# Side-chain swaps in a minibinder for a bacterial DUF4258 protein

The target was a bacterial protein containing a DUF4258 domain, and the binder was a 68-residue minibinder.

Target sequence: MEHTENQWTLDQEAFEAQIQAGDFSVRPHAMQHAVKEGFTIGDMVDVALRGLMLEEYPDRRRRLIYADVDVAGMRVPLHVICEHRQPDAPVDFVTAYIVADADWETPTRRRRRR

Starting binder: GKKIRTFLVDYEETKDFIELLKQDPGGNKLFAPKDDPDTWYKQRSATPVVIDGKSYYELVAEEVEDIQ

Folding the sequences together gives this model.
């Protein structure tokens, strides 16, 4: 019952508190997308704090969060993947990207591939 | 099912975004134009035009179809 392989527990309050306190980092892959696609660290933070969590990945202590942001006069759906290993740890922005149709039918519906 | 719409968007406000769309051959980024902010689109083409001395893109976009 409680004997899961993943002992990580999602703690939304701690996650938000760490980000709001500035205790986060942005990985190179996330920054590369931001530069190429025209969004900012501020956009990533906004999505992480206000967005809808679409998926969780307990093995890696990660979550996928979605919200809309404005990029160069266009509203775009931004996906942000954050890692948070325990309540007092920094949040790590692992990657972020503007949703594209190769892997997603809509911003919230992952395309199935078989 | 394909619904295609054309939008007229300000050139200077959107040129950087339009250029980024051209550099993504693996997939079309989704966006919602100001004239239809509740609908997701993907770009089909963007053509610079000048109308009454102001520069725009004529943006042809395909509506992302919701699967029932």

The site on the target comprised helical Lys36 and Glu37, strand and turn residues between Tyr66 and Pro77, and a stretch running from Ile98 into a loop as far as Arg109. All structures and binding changes here were computed, not measured. Each variant was built on, and compared with, the best design so far, called the template.

## 1. Lys29Pro/Leu30Tyr/Ala32Ser/Glu65Arg

Where Lys29Pro/Leu30Tyr/Ala32Ser/Glu65Arg was made, predicted affinity was roughly preserved. In the binder's loop, Pro29 gave up the lysine's packing against target Glu37 and Ile98. Tyr30 kept the leucine's contacts and added others, including hydrogen bonds to the backbone of target Trp104 and Glu105. Ser32 retained a backbone hydrogen bond to target Arg75, while Arg65 lost a faint contact with target Arg109. Gains and losses may have cancelled, and the starting design remained the template.

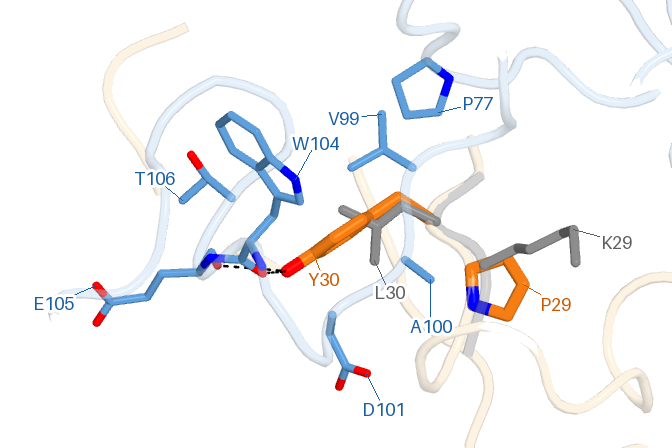
Leu30Tyr and Lys29Pro, with old side chains gray, new ones orange and target residues blue, including Pro77, Val99, Trp104 and Glu105. The close-ups each come from a single predicted structure, whose polar contacts are dashed; the text counts only contacts that most of the models share.

## 2. Trp40Leu

Predicted affinity following Trp40Leu decreased relative to the template. From the binder's second strand, the tryptophan had spanned target Asp68, Val76, Pro77 and Pro107, whereas leucine reached only Pro107. Flat aromatic rings sit well against prolines, and the smaller side chain probably left this patch undercovered, despite a new contact between binder Lys34 and target Gly73. Trp40 stayed.

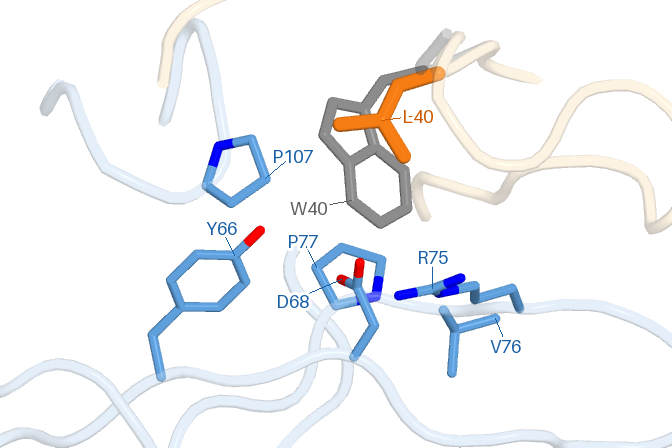
Trp40Leu with target Asp68, Val76, Pro77 and Pro107.

## 3. Gly27Ser

Upon Gly27Ser, the complex was predicted to form more readily. The loop glycine had grazed target Ala100, Asp101 and Ala102, and serine grazed only Ala100, so direct contact did not explain the gain. Elsewhere, binder Glu13 met target Gly73 and binder Trp40 met target Arg75, while binder Asn28 lost a hydrogen bond to target Asp101 and binder Leu30 left target Thr106. Replacing a flexible glycine may have steadied the loop. This variant became the template.

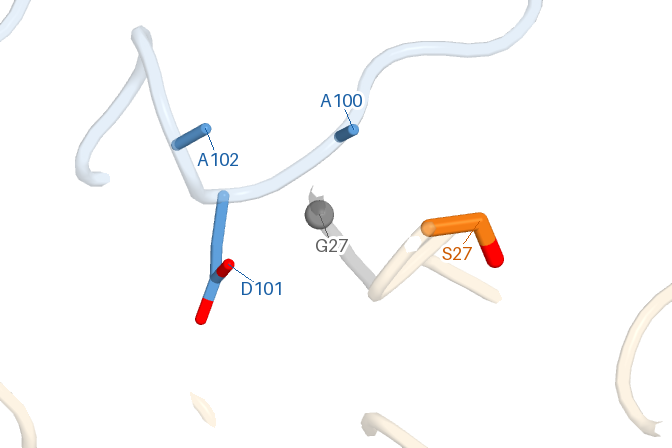
Gly27Ser beside target Ala100, Asp101 and Ala102.

## 4. Phe17Glu/Leu20Pro/Ala32Met/Lys34Asp

Phe17Glu/Leu20Pro/Ala32Met/Lys34Asp left the binder a much weaker predicted partner, with no reliable placement on the target. In the template's first helix, Phe17 had rested against target Met74 and Val76, and Leu20 against target Glu37. In the loop, Ala32 had bonded to the backbone of target Arg75, and Lys34 had brushed target Gly73. A charge facing a hydrophobic patch and a proline within a helix were both plausible liabilities, but no single swap could be blamed. None was kept.

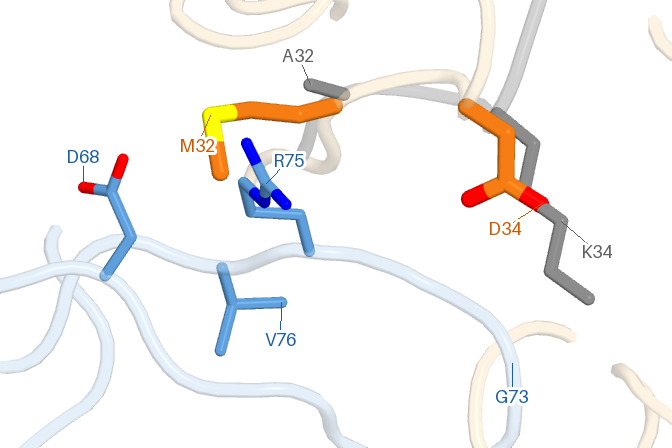
Lys34Asp and Ala32Met laid onto the earlier design's pose, with target Asp68, Gly73, Arg75 and Val76.

## 5. Ala32Asp

The predicted effect of Ala32Asp on binding was severely detrimental, and no dependable pose emerged. An acid near target Arg75 might look attractive, but the alanine's bond to that residue ran backbone to backbone. Such close pairing may leave little room or water for a carboxylate, particularly with target Asp68 nearby. The template kept alanine.

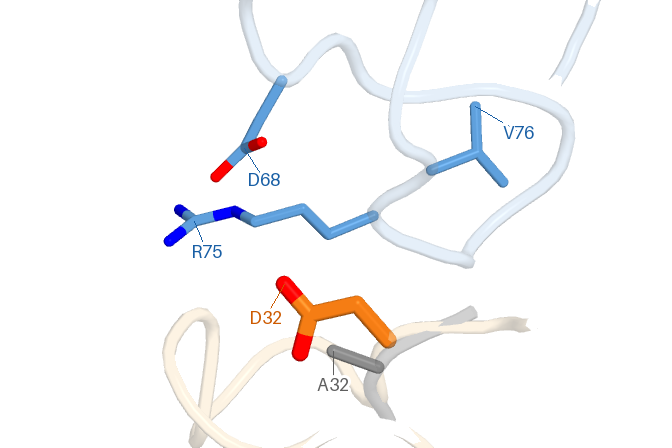
Ala32Asp laid onto the earlier design's pose, with target Asp68, Arg75 and Val76.

## 6. Leu30Val

Introducing Leu30Val greatly decreased predicted affinity and left the binding mode uncertain. This loop leucine had nestled among target Pro77, Val99, Asp101 and Pro107 while hydrogen bonding to the Val99 backbone. Valine is hydrophobic too, but it is shorter and branches next to the main chain. It probably lacked the reach that both leucine and the tyrosine of variant 1 offered, and it was dropped.

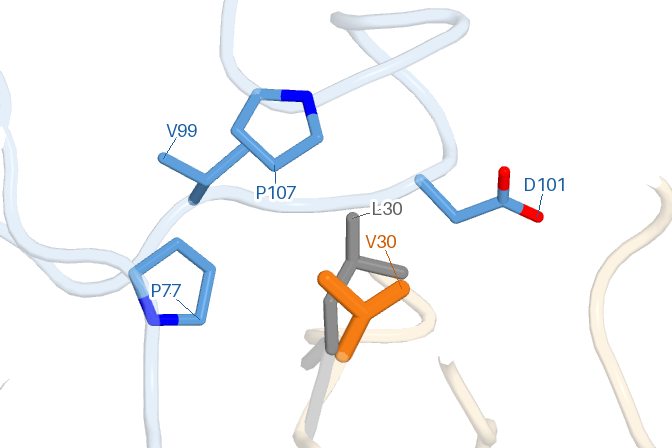
Leu30Val among target Pro77, Val99, Asp101 and Pro107.

## 7. Leu20Asp

Where Leu20Asp was made, predicted affinity fell steeply. The aspartate traded the leucine's packing against target Glu37 for a salt bridge with target Lys36, and binder Lys29 lost its own salt bridge to Glu37. The new ion pair was evidently poor compensation, perhaps because it replaced nonpolar cover with a negative charge close to that glutamate. Leu20 was retained.

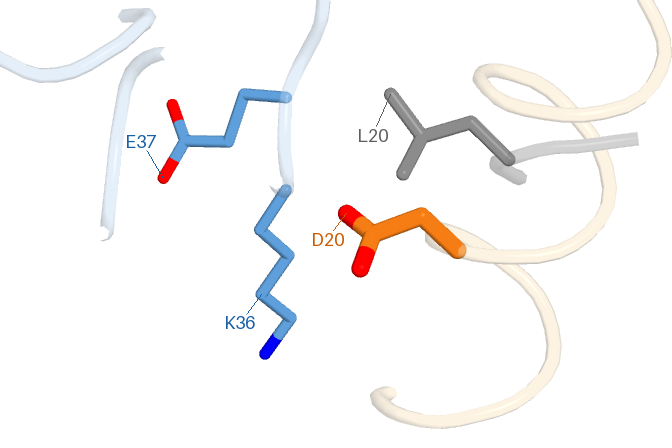
Leu20Asp beside target Lys36 and Glu37.

## 8. Phe17Trp

Computed affinity following Phe17Trp decreased sharply against the template, and the binder could not be placed with confidence. The phenylalanine had fitted against target Met74 and Val76. Tryptophan preserved the aromatic character, so its extra bulk or different shape was the likelier problem. The swap was not carried forward.

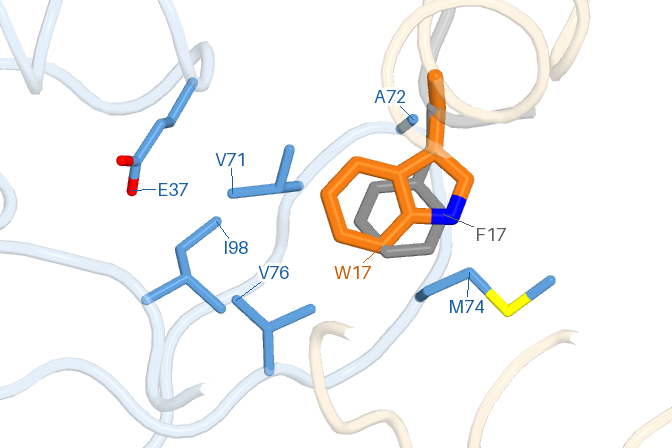
Phe17Trp with target Glu37, Val71, Met74, Val76 and Ile98.

## 9. Ile18Ala

Upon Ile18Ala, the complex was predicted to form far less readily, again without a trustworthy pose. Ile18 had made no lasting contact with the target, so the interface offered no direct explanation. It may have supported the binder's own core, holding the first helix and neighboring Phe17 in position. Isoleucine stayed.

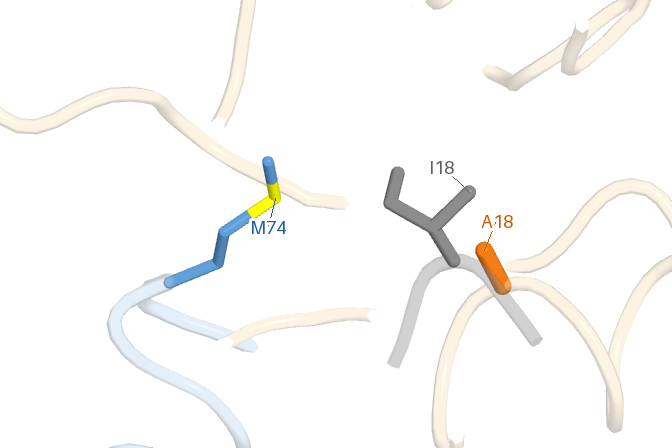
Ile18Ala with target Met74.

## 10. Ser27Lys

Ser27Lys left the binder much weaker in the prediction. Lysine skimmed target Ala100 just as serine had, and the one new feature was binder Lys42 lying close to the like-charged target Arg111. Repulsion may have contributed, though the contacts hardly accounted for so large a loss. The template kept serine.

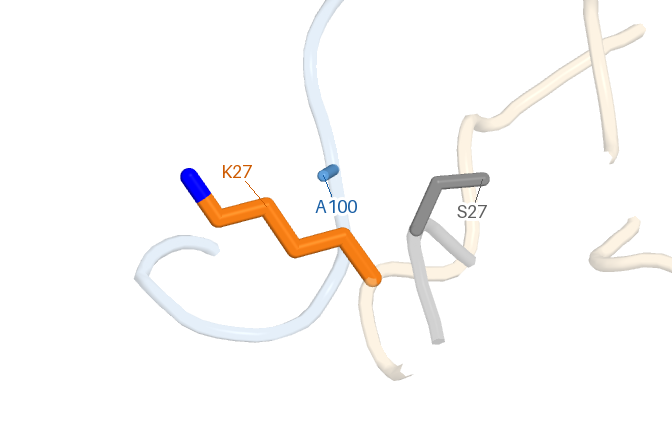
Ser27Lys beside target Ala100.

## 11. Glu13Pro/Leu20Glu/Leu30Arg/Ala32Met

The modelled effect of Glu13Pro/Leu20Glu/Leu30Arg/Ala32Met was strongly detrimental, and no convincing complex was obtained. In the template, these positions had engaged target Gly73, Glu37, the patch around Pro77 and the Arg75 backbone, respectively. Charges now replaced both leucines, at positions already shown to be sensitive, although their share could not be separated from that of the proline or methionine. The set was discarded.

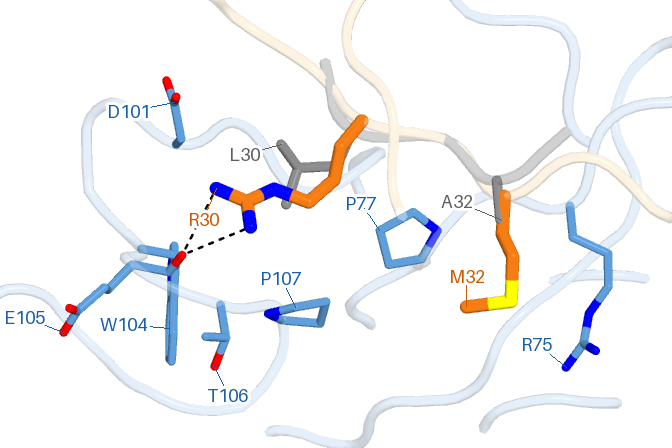
Leu30Arg and Ala32Met with target Arg75, Pro77, Asp101 and Pro107.

## 12. Leu20Met

Introducing Leu20Met increased predicted affinity. Methionine lay against target Glu37 as leucine had, and binder Lys29 gained a hydrogen bond to the backbone of target Ile98. A flexible, unbranched nonpolar chain may have followed the glutamate's aliphatic stem more closely, without the charge that aspartate had brought. This became the template.

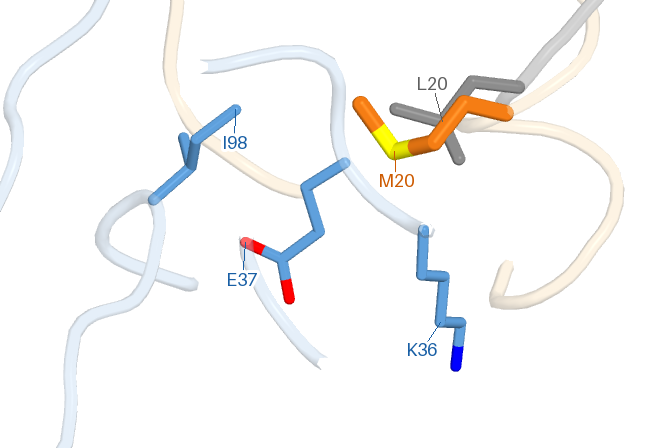
Leu20Met with target Lys36, Glu37 and Ile98.

## 13. Ala32Ser

Where Ala32Ser was made alone, predicted affinity was essentially preserved. The backbone hydrogen bond to target Arg75 persisted, and the hydroxyl added no contact. Set beside the aspartate result, this suggested that the position suited small, uncharged residues. The template was unchanged.

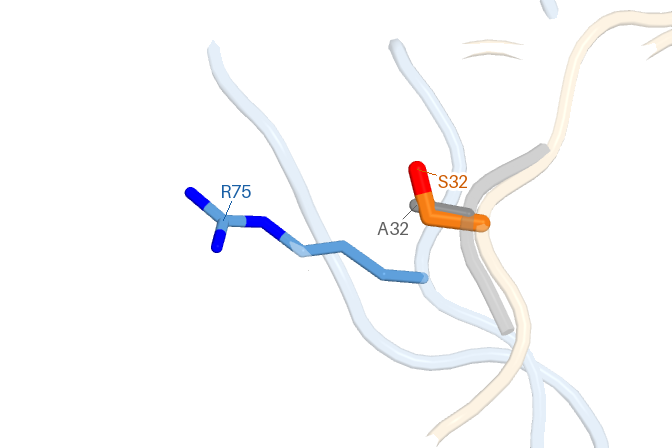
Ala32Ser beside target Arg75.

## 14. Ser27Asp/Ala32Ser/Asp35Glu/Gln43Met

Predicted affinity following Ser27Asp/Ala32Ser/Asp35Glu/Gln43Met increased over the template. Ser27 had by then formed backbone hydrogen bonds with target Asp101 and Ala102, whereas Asp27 only brushed these and Ala100. Ser32 kept its bond to target Arg75. Neither position 35, in a binder loop, nor position 43, in the second strand, held a steady target contact before or after.

Binder Asp38 gained a salt bridge with target Arg75, while binder Lys29 lost its bond to target Ile98. Ala32Ser had been neutral alone, but the benefit could not be assigned to any one swap. All four entered the template.

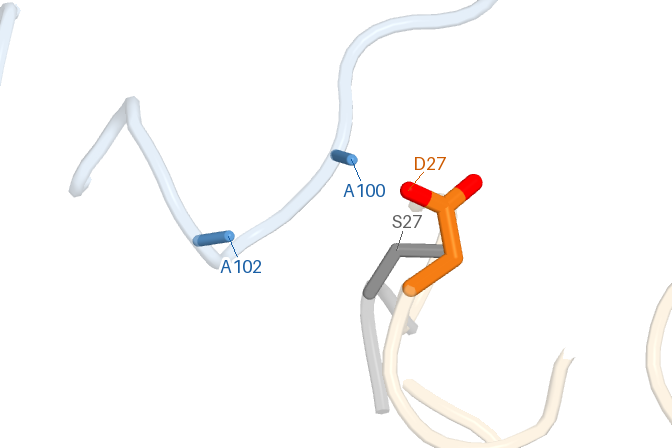
Ser27Asp beside target Ala100 and Ala102.

## 15. Gln68Arg

Upon Gln68Arg, the complex was predicted to form about as readily. The binder's C-terminal glutamine had only glanced against target Arg109, and arginine made no persistent contact. A free tail could presumably turn away from the like charge at little cost. The template kept Gln68.

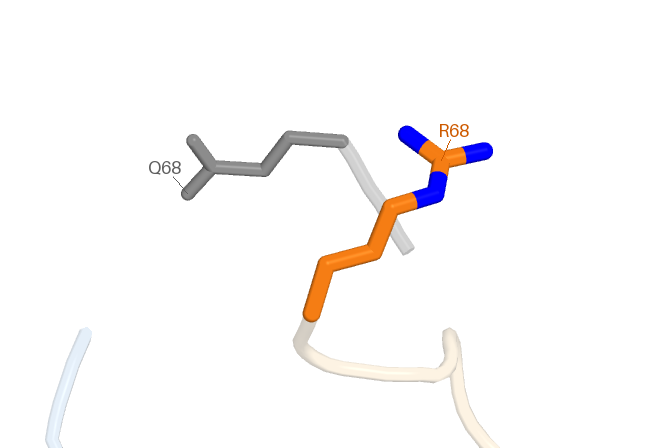
Gln68Arg, with the old binder laid onto the new pose and no target residue close enough to draw.

## 16. Gln68Asn

Gln68Asn left the binder about equally good in the prediction. The shorter amide also lost the faint contact with target Arg109. The salt bridge between binder Asp38 and target Arg75 disappeared too, which argued against treating that pair as essential. Glutamine again stayed.

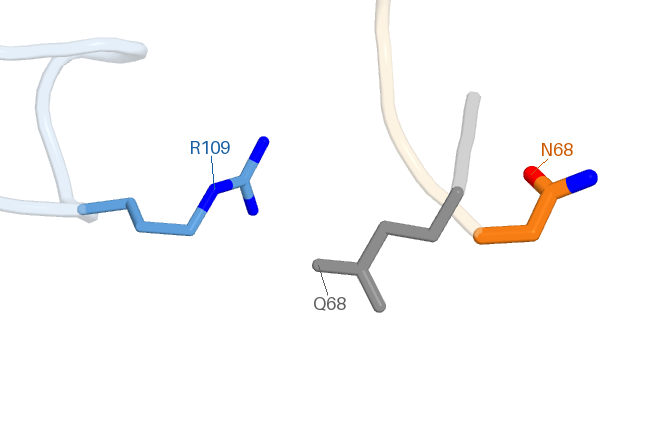
Gln68Asn with target Arg109.

## 17. Asp27Glu/Lys29Tyr/Trp40His/Lys42Gln

The predicted effect of Asp27Glu/Lys29Tyr/Trp40His/Lys42Gln was strongly detrimental. Glu27 made only light contacts, with target Lys36 and Ala100. Tyr29 still lay against target Glu37 and Ile98, but a hydrogen bond replaced the salt bridge to Glu37. His40 hydrogen bonded to target Asp68 and kept both prolines, yet lost Val76. Gln42, on the same binder strand, gave up the salt bridge to target Asp101.

Elsewhere, binder Thr14 and Asn28 gained contacts with target Gly73 and Asp101, while binder Lys34 and Asp38 lost theirs with target Gly73 and Arg75. New hydrogen bonds apparently did not make up for lost ion pairs and aromatic surface, though no swap was isolated. The template stood.

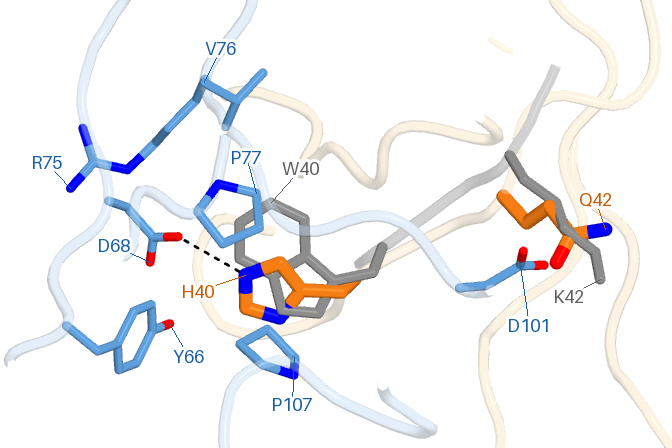
Trp40His and Lys42Gln with target Asp68, Val76, Pro77, Asp101 and Pro107.

## The resulting design

Variant 14 was the best overall, carrying Leu20Met/Gly27Asp/Ala32Ser/Asp35Glu/Gln43Met relative to the start. It was predicted to bind far better than the starting design, with a confidently modelled interface.

Final binder: GKKIRTFLVDYEETKDFIEMLKQDPGDNKLFSPKEDPDTWYKMRSATPVVIDGKSYYELVAEEVEDIQ

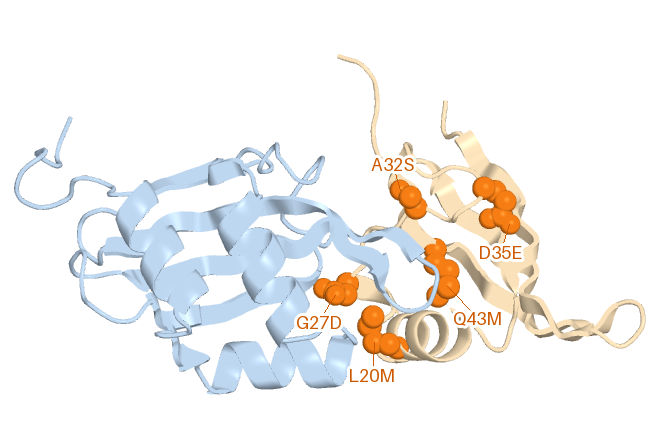
The whole final complex, with the target pale blue, the binder pale orange and side chains that differ from the start as orange spheres.

## What the target wants from a binder

The predictions favored closely fitted nonpolar side chains at the binder's main contacts: Phe17 against target Met74 and Val76, Met20 against target Glu37, Leu30 among target Pro77, Val99 and Pro107, and Trp40 across target Val76 and those prolines. Binder Ile18 also mattered, probably as internal support.

Around these, the best design ran the backbone of binder residues 28, 30 and 32 alongside target Asp101, Val99 and Arg75, with alanine or serine suiting position 32. Binder Lys29 and Lys42 paired with target Glu37 and Asp101, though neither lysine was tested alone. Position 27 did well with short polar residues, serine on its own and aspartate in combination, while the binder's C-terminal residue made little difference.

The predictions disfavored shrinking binder positions 18, 30 or 40, enlarging Phe17 to tryptophan, and placing aspartate at 20 or 32 or lysine at 27. At this site they favored preserving the nonpolar fit and backbone pairing over trading either for an extra charge.